# Reading a nanobody interface with a HicB antitoxin

A lone tryptophan sits on a helix of the target, a type II toxin-antitoxin system HicB family antitoxin from Blautia obeum. That helix and the neighbouring strands and loops form the site for a nanobody binder. The structures and binding effects described here, however reasonable they look, are computed rather than measured.

Target sequence: MNYCIMMKYSAKENCYIVTVPDLPGCMADGKSPNEAYENVKNVIQEWIDTAMAAGRTIPEPSFGQDNF

Starting nanobody: QVQLVESGGGLVQAGDSLRLACAASGITDSIRTMGWFRQAPGKEREYIARIIITYDKTYYADSVKGRYTISRDNAKNTAYLQMNSLKPEDTANYYCAATRSIIADDDDAYYAYWGQGTQVTVSS

The predicted pose of the binder on its target:
């Protein structure tokens, strides 16, 4: 899984939110950074599986890719 | 695997109310969002409402705001759609949908699990 993830703490919801810039609508949460990370991995897989079953193109990882 | 079964559809008159139910079964403990969509003959599937289960947050399409209420009974793994002040324009096949994502979007493309639909017909 080579997608960039972005994690932030939400004080309003008292949880960590993870988004995936290259995958619209792919968003997970957790009570700890580790839980949110484990959850986003599962959500990414579901997003990909759903897109493939629907015949949709899977976006290539492009956000935050290596430039070093 | 998650299976969704809708119920509560039927034939009613304009101004009536109906309550739809969506029972979820299977591996449901990872589901984070449940939503309702509808499709009238010859039209594209339309977003109606969703609930983000872990935060009990609800969202509605403008076309139904104020008339419809989405809710959930956690003990029964069931989501509900209360539909009030029904109009003939609300006639459609109503679908329940679910996903592990905490979706901030009303796009049906992001829902992994779908029910078979329940018909609602509103006569004038």
């Amino acid at each position: 899984m080579n997608y960039c993830i972005m994690m932030k703490y939400s004080a309003k919801e008292n949880c960590y939110i993870v988004t995936v810039p290259d995958l619209p609508g792919c968003m997970a949460d957790g009570k700890s950074p580790n839980e949110a990370y484990e959850n986003v991995k599962n959500v990414i897989q579901e997003w990909i599986d759903t897109a493939m079953a629907a015949g949709r193109t899977i976006p290539e990882p492009s956000f935050g890719q290596d430039n070093f | 695997q998650v299976q969704l079964v809708e119920s509560g559809g039927g034939l009613v008159q304009a101004g009536d109310s109906l309550r739809l139910a969506c029972a979820a079964s299977g591996i449901t403990d990872s589901i984070r969002t449940m939503g309702w969509f509808r499709q009238a003959p010859g039209k594209e599937r339309e977003y109606i409402a969703r609930i983000i289960i872990t935060y009990d947050k609800t969202y509605y399409a403008d076309s139904v705001k104020g008339r419809y209420t989405i809710s959930r009974d956690n003990a029964k793994n069931t989501a509900y759609l209360q539909m009030n002040s029904l109009k003939p324009e609300d006639t459609a096949n109503y679908y329940c949908a679910a996903t592990r994502s905490i979706i901030a979007d009303d796009d049906d493309a992001y829902y992994a699990y779908w029910g078979q639909g329940t018909q609602v017909t509103v006569s004038s």

Numbering runs sequentially along each chain, not by an antibody scheme. Each step makes substitutions in the baseline, the best nanobody so far.

## The strands and the helix face

Step 1. What happens with R32→K in CDR1 and K57→D in CDR2?

Result: The pair is expected to hurt greatly, and the baseline stays. Binder R32 and K57 form salt bridges with target D29 and E13, respectively. The variant cannot be placed reliably, so neither substitution can be singled out.

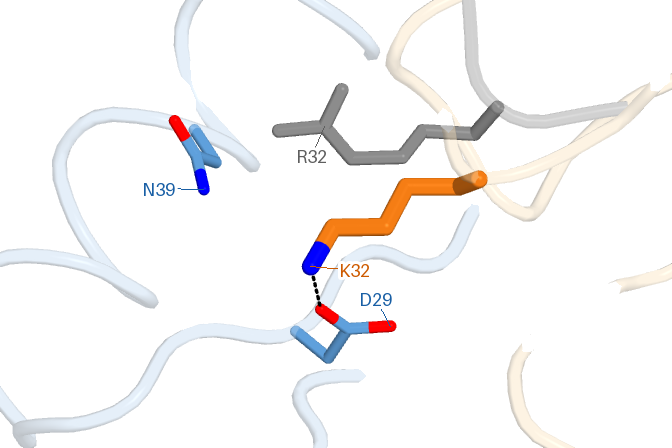
R32→K near target D29 and N39, with the old side chain gray, the new one orange and target residues blue. Only one of the repeated predictions is pictured each time, with dashes for its possible hydrogen bonds; only those that persist from model to model count as bonds in the text.

Step 2. How do Y55→F in CDR2 and Y110→R in CDR3 fare?

Result: They are expected to help, and both join the baseline. Without its hydroxyl, F55 loses the hydrogen bond to target D29 but adds nonpolar I17 to its contacts with E13 and C15. R110 leaves target P24 and G25 and stays against W47, despite nearing the like charge of R56. Binder D107 now pairs with R56, and the backbone hydrogen bond of binder A109 moves from R56 to target T50. Either substitution could be responsible.

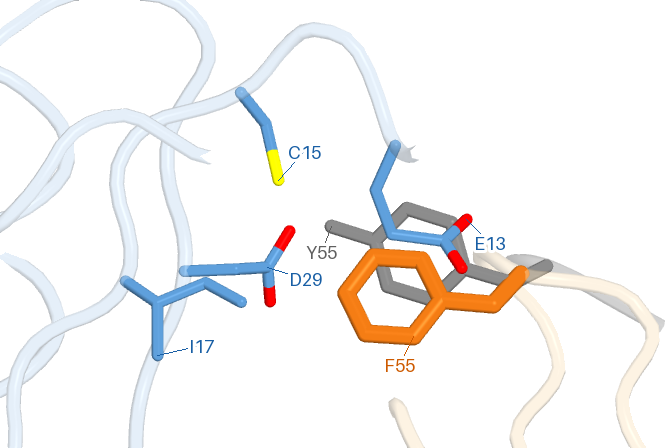
Y55→F with target E13, C15, I17 and D29.

Step 3. What about enlarging two CDR3 alanines, with A104→K and A109→W?

Result: This is expected to help, and both are carried forward. K104 rests against target M27, which alanine only grazed. W109 keeps the backbone bond to target T50 and lays its ring against W47, T50, A51 and R56, plausibly burying more surface. Binder R110 gains a hydrogen bond to the target's G25 backbone and leaves R56, while binder D107 loses its salt bridge and I102 its contact with target D29.

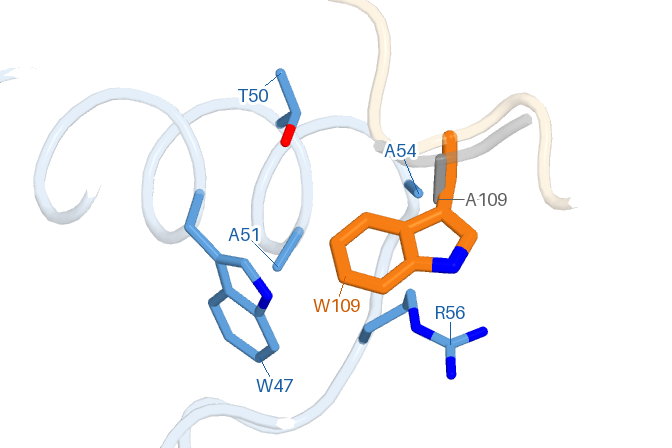
A109→W with target W47, T50, A51, A54 and R56.

## Along the helix

Step 4. Does R100→K in CDR3 matter?

Result: Little change is expected, so the baseline keeps arginine. Lysine loses the salt bridge to target E46 but preserves the packing and backbone hydrogen bond, suggesting that the bridge is dispensable.

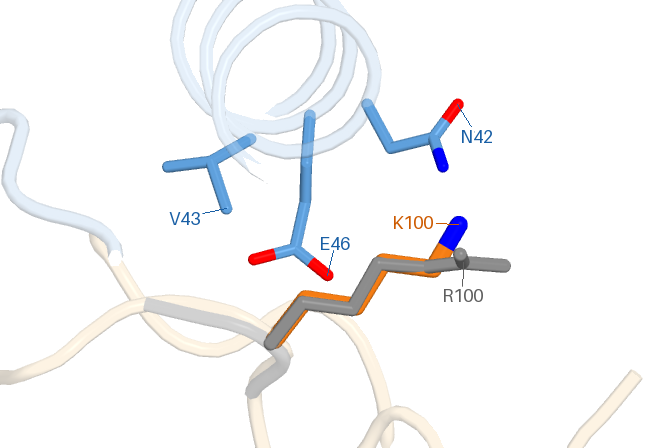
R100→K with target N42, V43 and E46.

Step 5. What does W109→E do, placing an acid near target R56?

Result: It is expected to hurt badly and is dropped. Glutamate forms a salt bridge with R56 but gives up the ring's packing and the backbone bond to target T50. A charge pair seems a poor trade for them.

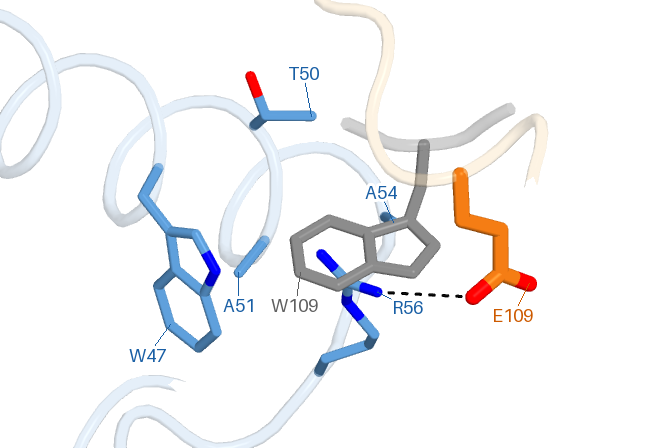
W109→E with target W47, T50, A51 and R56.

Step 6. What follows from combining R32→E with R100→K?

Result: The combination is expected to hurt severely and is set aside. No dependable binding arrangement emerges. Since R100→K alone is neutral, the likely cause is E32, which puts a negative charge where arginine paired with target D29.

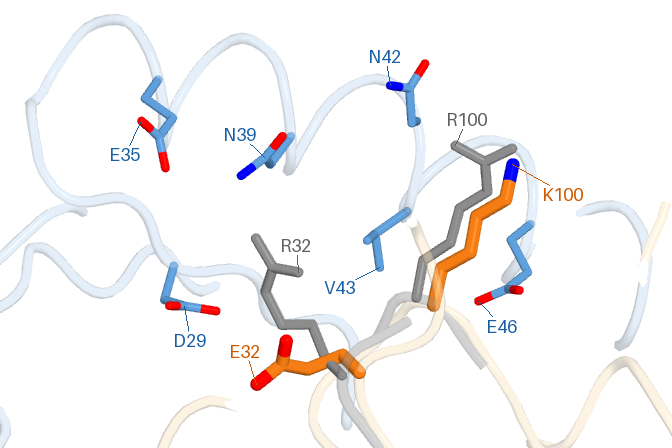
R32→E and R100→K with target D29, E35, N39 and E46.

Step 7. What if CDR3 loses a hydroxyl through S101→A?

Result: The substitution is expected to help and enters the baseline. Serine's hydrogen bond to the target's M27 backbone disappears, and alanine only brushes M27, V43 and E46. These contacts do not explain the gain.

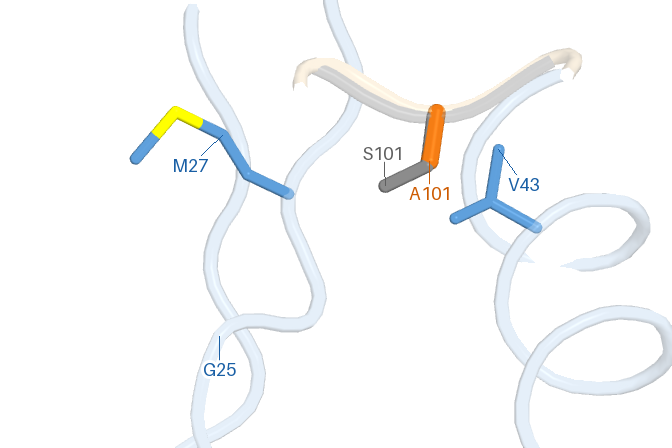
S101→A with target G25, M27 and V43.

Step 8. And another trim to alanine, W109→A?

Result: This is expected to hurt greatly, so tryptophan stays. Alanine scarcely reaches target T50, A54 and R56. Binder D107 regains its salt bridge with R56, apparently too little to replace the lost packing.

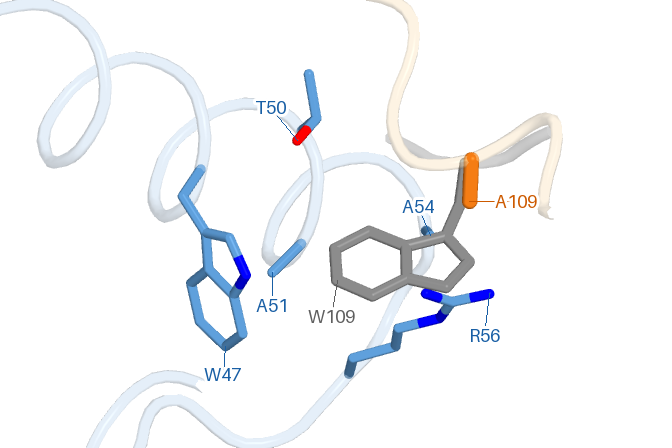
W109→A with target W47, T50, A54 and R56.

## Between strand and helix

Step 9. How does CDR3 respond to I102→V with Y111→H?

Result: Together they are expected to hurt heavily, and neither is kept. In the baseline, I102 pairs backbone to backbone with target M27 and sits against M27 and A28, while Y111 just grazes target T50. The variant's placement is uncertain, leaving the cause open.

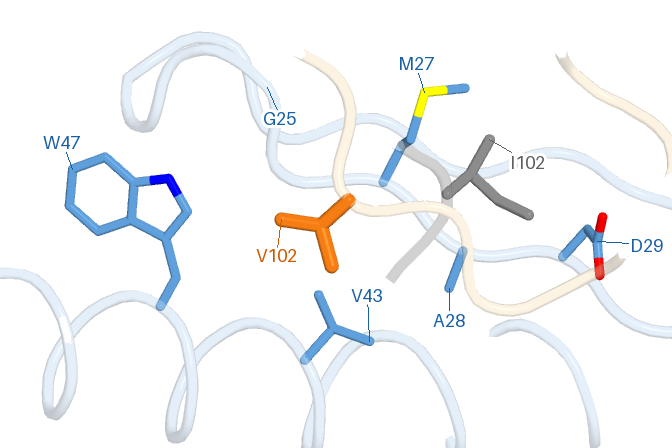
I102→V with target M27, A28, D29 and V43.

Step 10. What comes of R32→Y alongside A112→L in CDR3?

Result: They are expected to hurt badly, and the baseline holds. Tyrosine cannot make arginine's salt bridge with target D29, and leucine adds bulk where alanine meets target E46. Either could matter, but there is no trustworthy model of the complex to inspect.

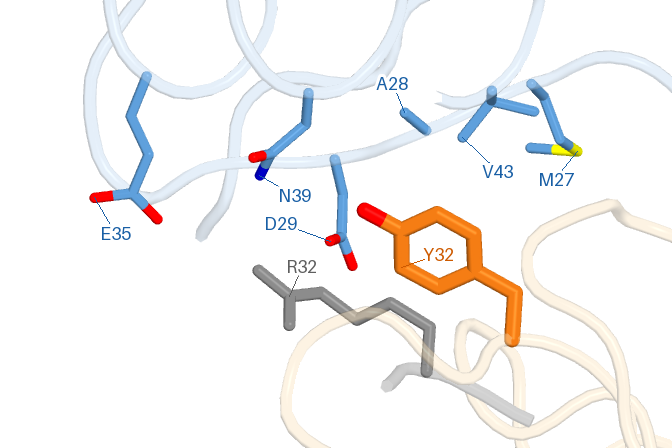
R32→Y with target A28, D29, E35 and N39.

Step 11. Where do T54→H in CDR2 and W109→Q lead?

Result: The pair is expected to hurt greatly and is discarded. H54 loses threonine's hydrogen bond to target D29, although binder F55 gains contact with D29 and C15. Q109 lies against target R56 alone, and binder R110 loses its bond to target G25 and its packing on W47. The earlier steps at 109 suggest that losing tryptophan could be enough.

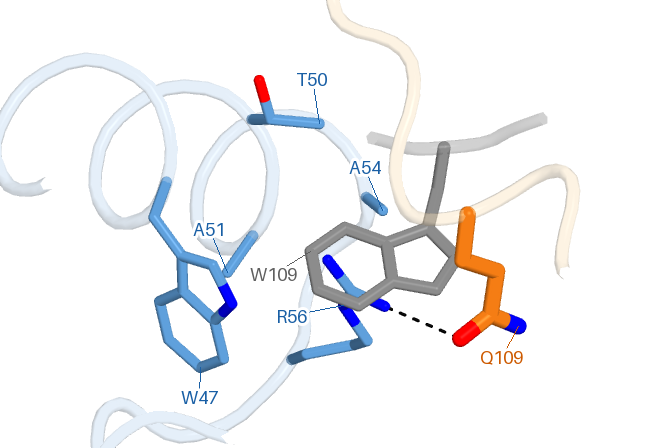
W109→Q with target W47, T50, A51 and R56.

Step 12. What happens when R32→K accompanies A101→P?

Result: This is expected to hurt severely, and neither is adopted. No reliable complex is predicted. Lysine may not reproduce arginine's pairing with target D29, or proline may distort the backbone beside binder I102.

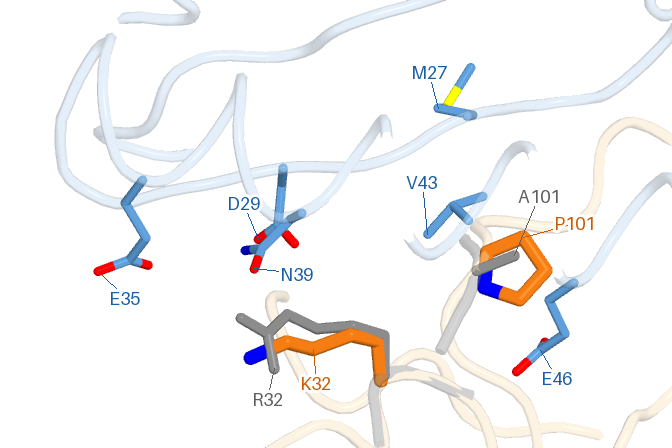
A101→P and R32→K, laid onto the earlier design's pose, with target M27, D29, V43 and E46.

## The strand surface

Step 13. How does CDR2 take T54→V with F55→N?

Result: Binding is expected to stay about level, so the baseline is unchanged. V54 loses the hydrogen bond to target D29, while N55 leaves target I17 and forms one with E13. Packing of binder I102 on target A28 and binder R110 on target G25 also lapses. Gains and losses may cancel, or all be small.

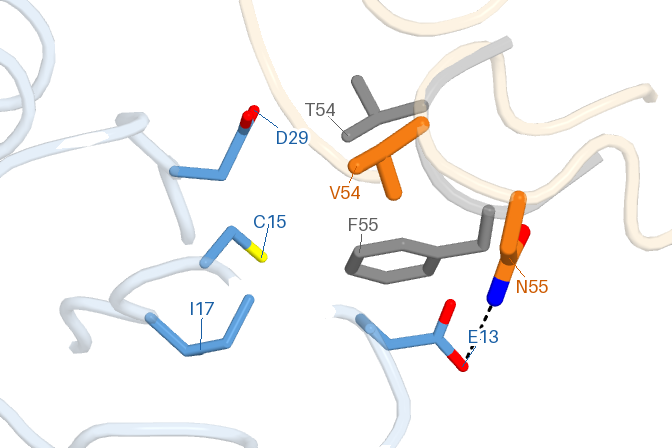
T54→V and F55→N with target E13, C15, I17 and D29.

Step 14. What does an aromatic ring do in I102→F?

Result: It is expected to hurt greatly, and isoleucine remains. Phenylalanine keeps the backbone bond and packing with target M27 but exchanges A28 for I17, while binder F55 picks up target C15. Isoleucine's shape may fit better, though the contacts hardly explain so large an effect.

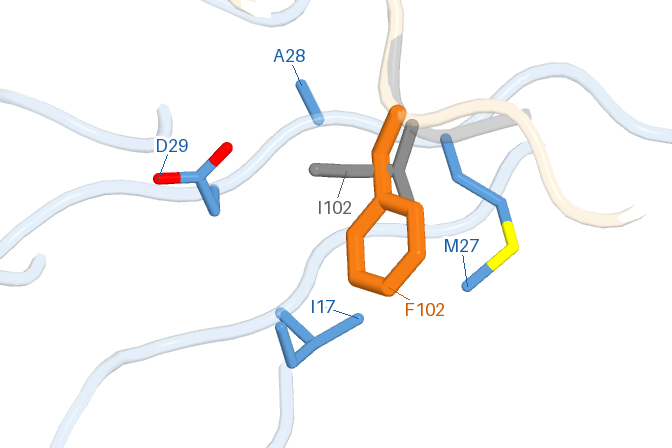
I102→F with target I17, M27, A28 and D29.

## Around target E46 and T50

Step 15. What about R100→H together with W109→F?

Result: They are expected to hurt and are not retained. H100 replaces the salt bridge to target E46 with a hydrogen bond, and binder A101 settles against target V43. F109 makes no lasting contact, suggesting that a smaller aromatic ring cannot stand in for tryptophan, although its effect is not isolated.

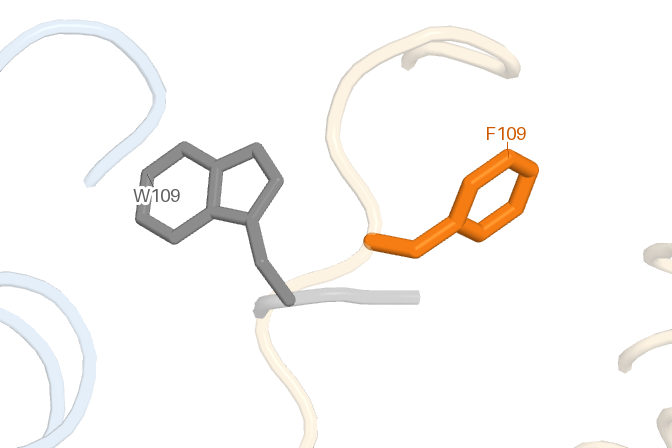
W109→F, with the old binder laid onto the new pose.

Step 16. How do T99→V and Y111→D in CDR3 turn out?

Result: The pair is expected to hurt badly, leaving the baseline in place. Valine lacks the hydroxyl that bonds to target E46, and aspartate brings negative charge toward an acidic helix. Both explanations are tentative, since the variant has no convincing placement.

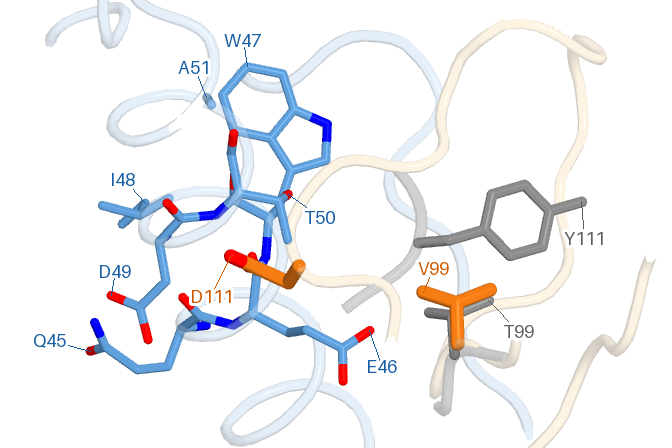
T99→V and Y111→D, laid onto the earlier design's pose, with target E46, W47, D49 and T50.

## The loop around target E13

Step 17. What is the effect of removing a charge with K57→S?

Result: No real difference is expected, and lysine stays. Serine makes no steady contact, so attraction to target E13 and repulsion from target K12 vanish together, perhaps offsetting each other.

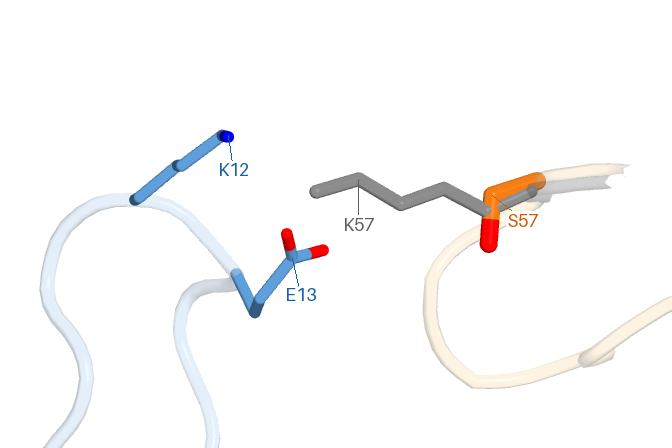
K57→S with target K12 and E13.

Step 18. What do F55→L and R100→K do together?

Result: They are expected neither to help nor to hurt, and the baseline stands. L55 keeps contact with target E13 but not I17, and K100 again loses only the salt bridge to target E46. Neither lost contact appears essential.

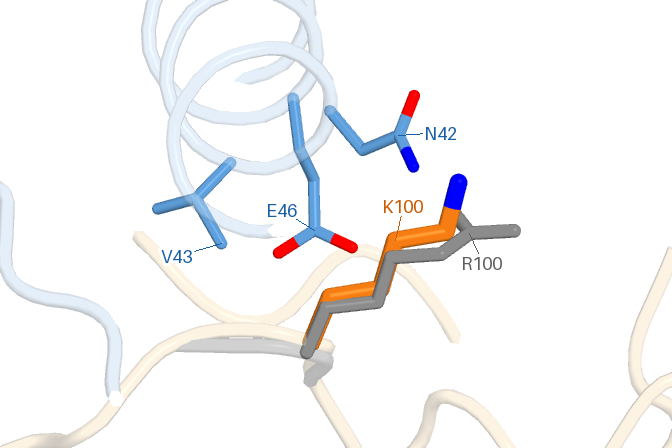
R100→K with target N42, V43 and E46.

## What the target wants

The best design is the baseline from step 7, carrying Y55→F, S101→A, A104→K, A109→W and Y110→R. It is predicted to bind far better than the start, with a confidently modelled interface.

Final nanobody: QVQLVESGGGLVQAGDSLRLACAASGITDSIRTMGWFRQAPGKEREYIARIIITFDKTYYADSVKGRYTISRDNAKNTAYLQMNSLKPEDTANYYCAATRAIIKDDDDWRYAYWGQGTQVTVSS

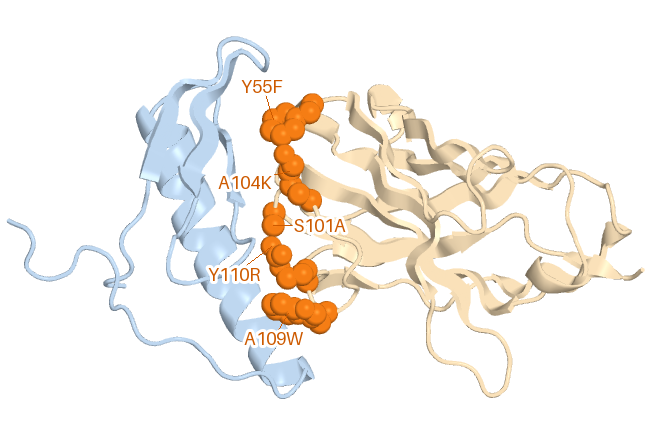
The whole final complex, with the target pale blue, the binder pale orange and side chains that differ from the start as orange spheres.

The predictions favor tryptophan at binder position 109, spread across target W47, T50, A51 and R56, and isoleucine at 102, against target M27 and A28. They prefer alanine to serine at 101. They also appear to favor arginine at 32 opposite target D29, though it is never changed alone. Binder F55, K104 and R110 belong to favorable pairs, so their individual worth is unresolved.

Binder positions 54, 55, 57 and 100 look more tolerant, each accepting some replacement with little predicted change. The predictions argue against a smaller or acidic side chain at 109 and against phenylalanine at 102. On the weaker evidence of paired substitutions, they also favor leaving binder T99, Y111 and A112 undisturbed along the target's helix.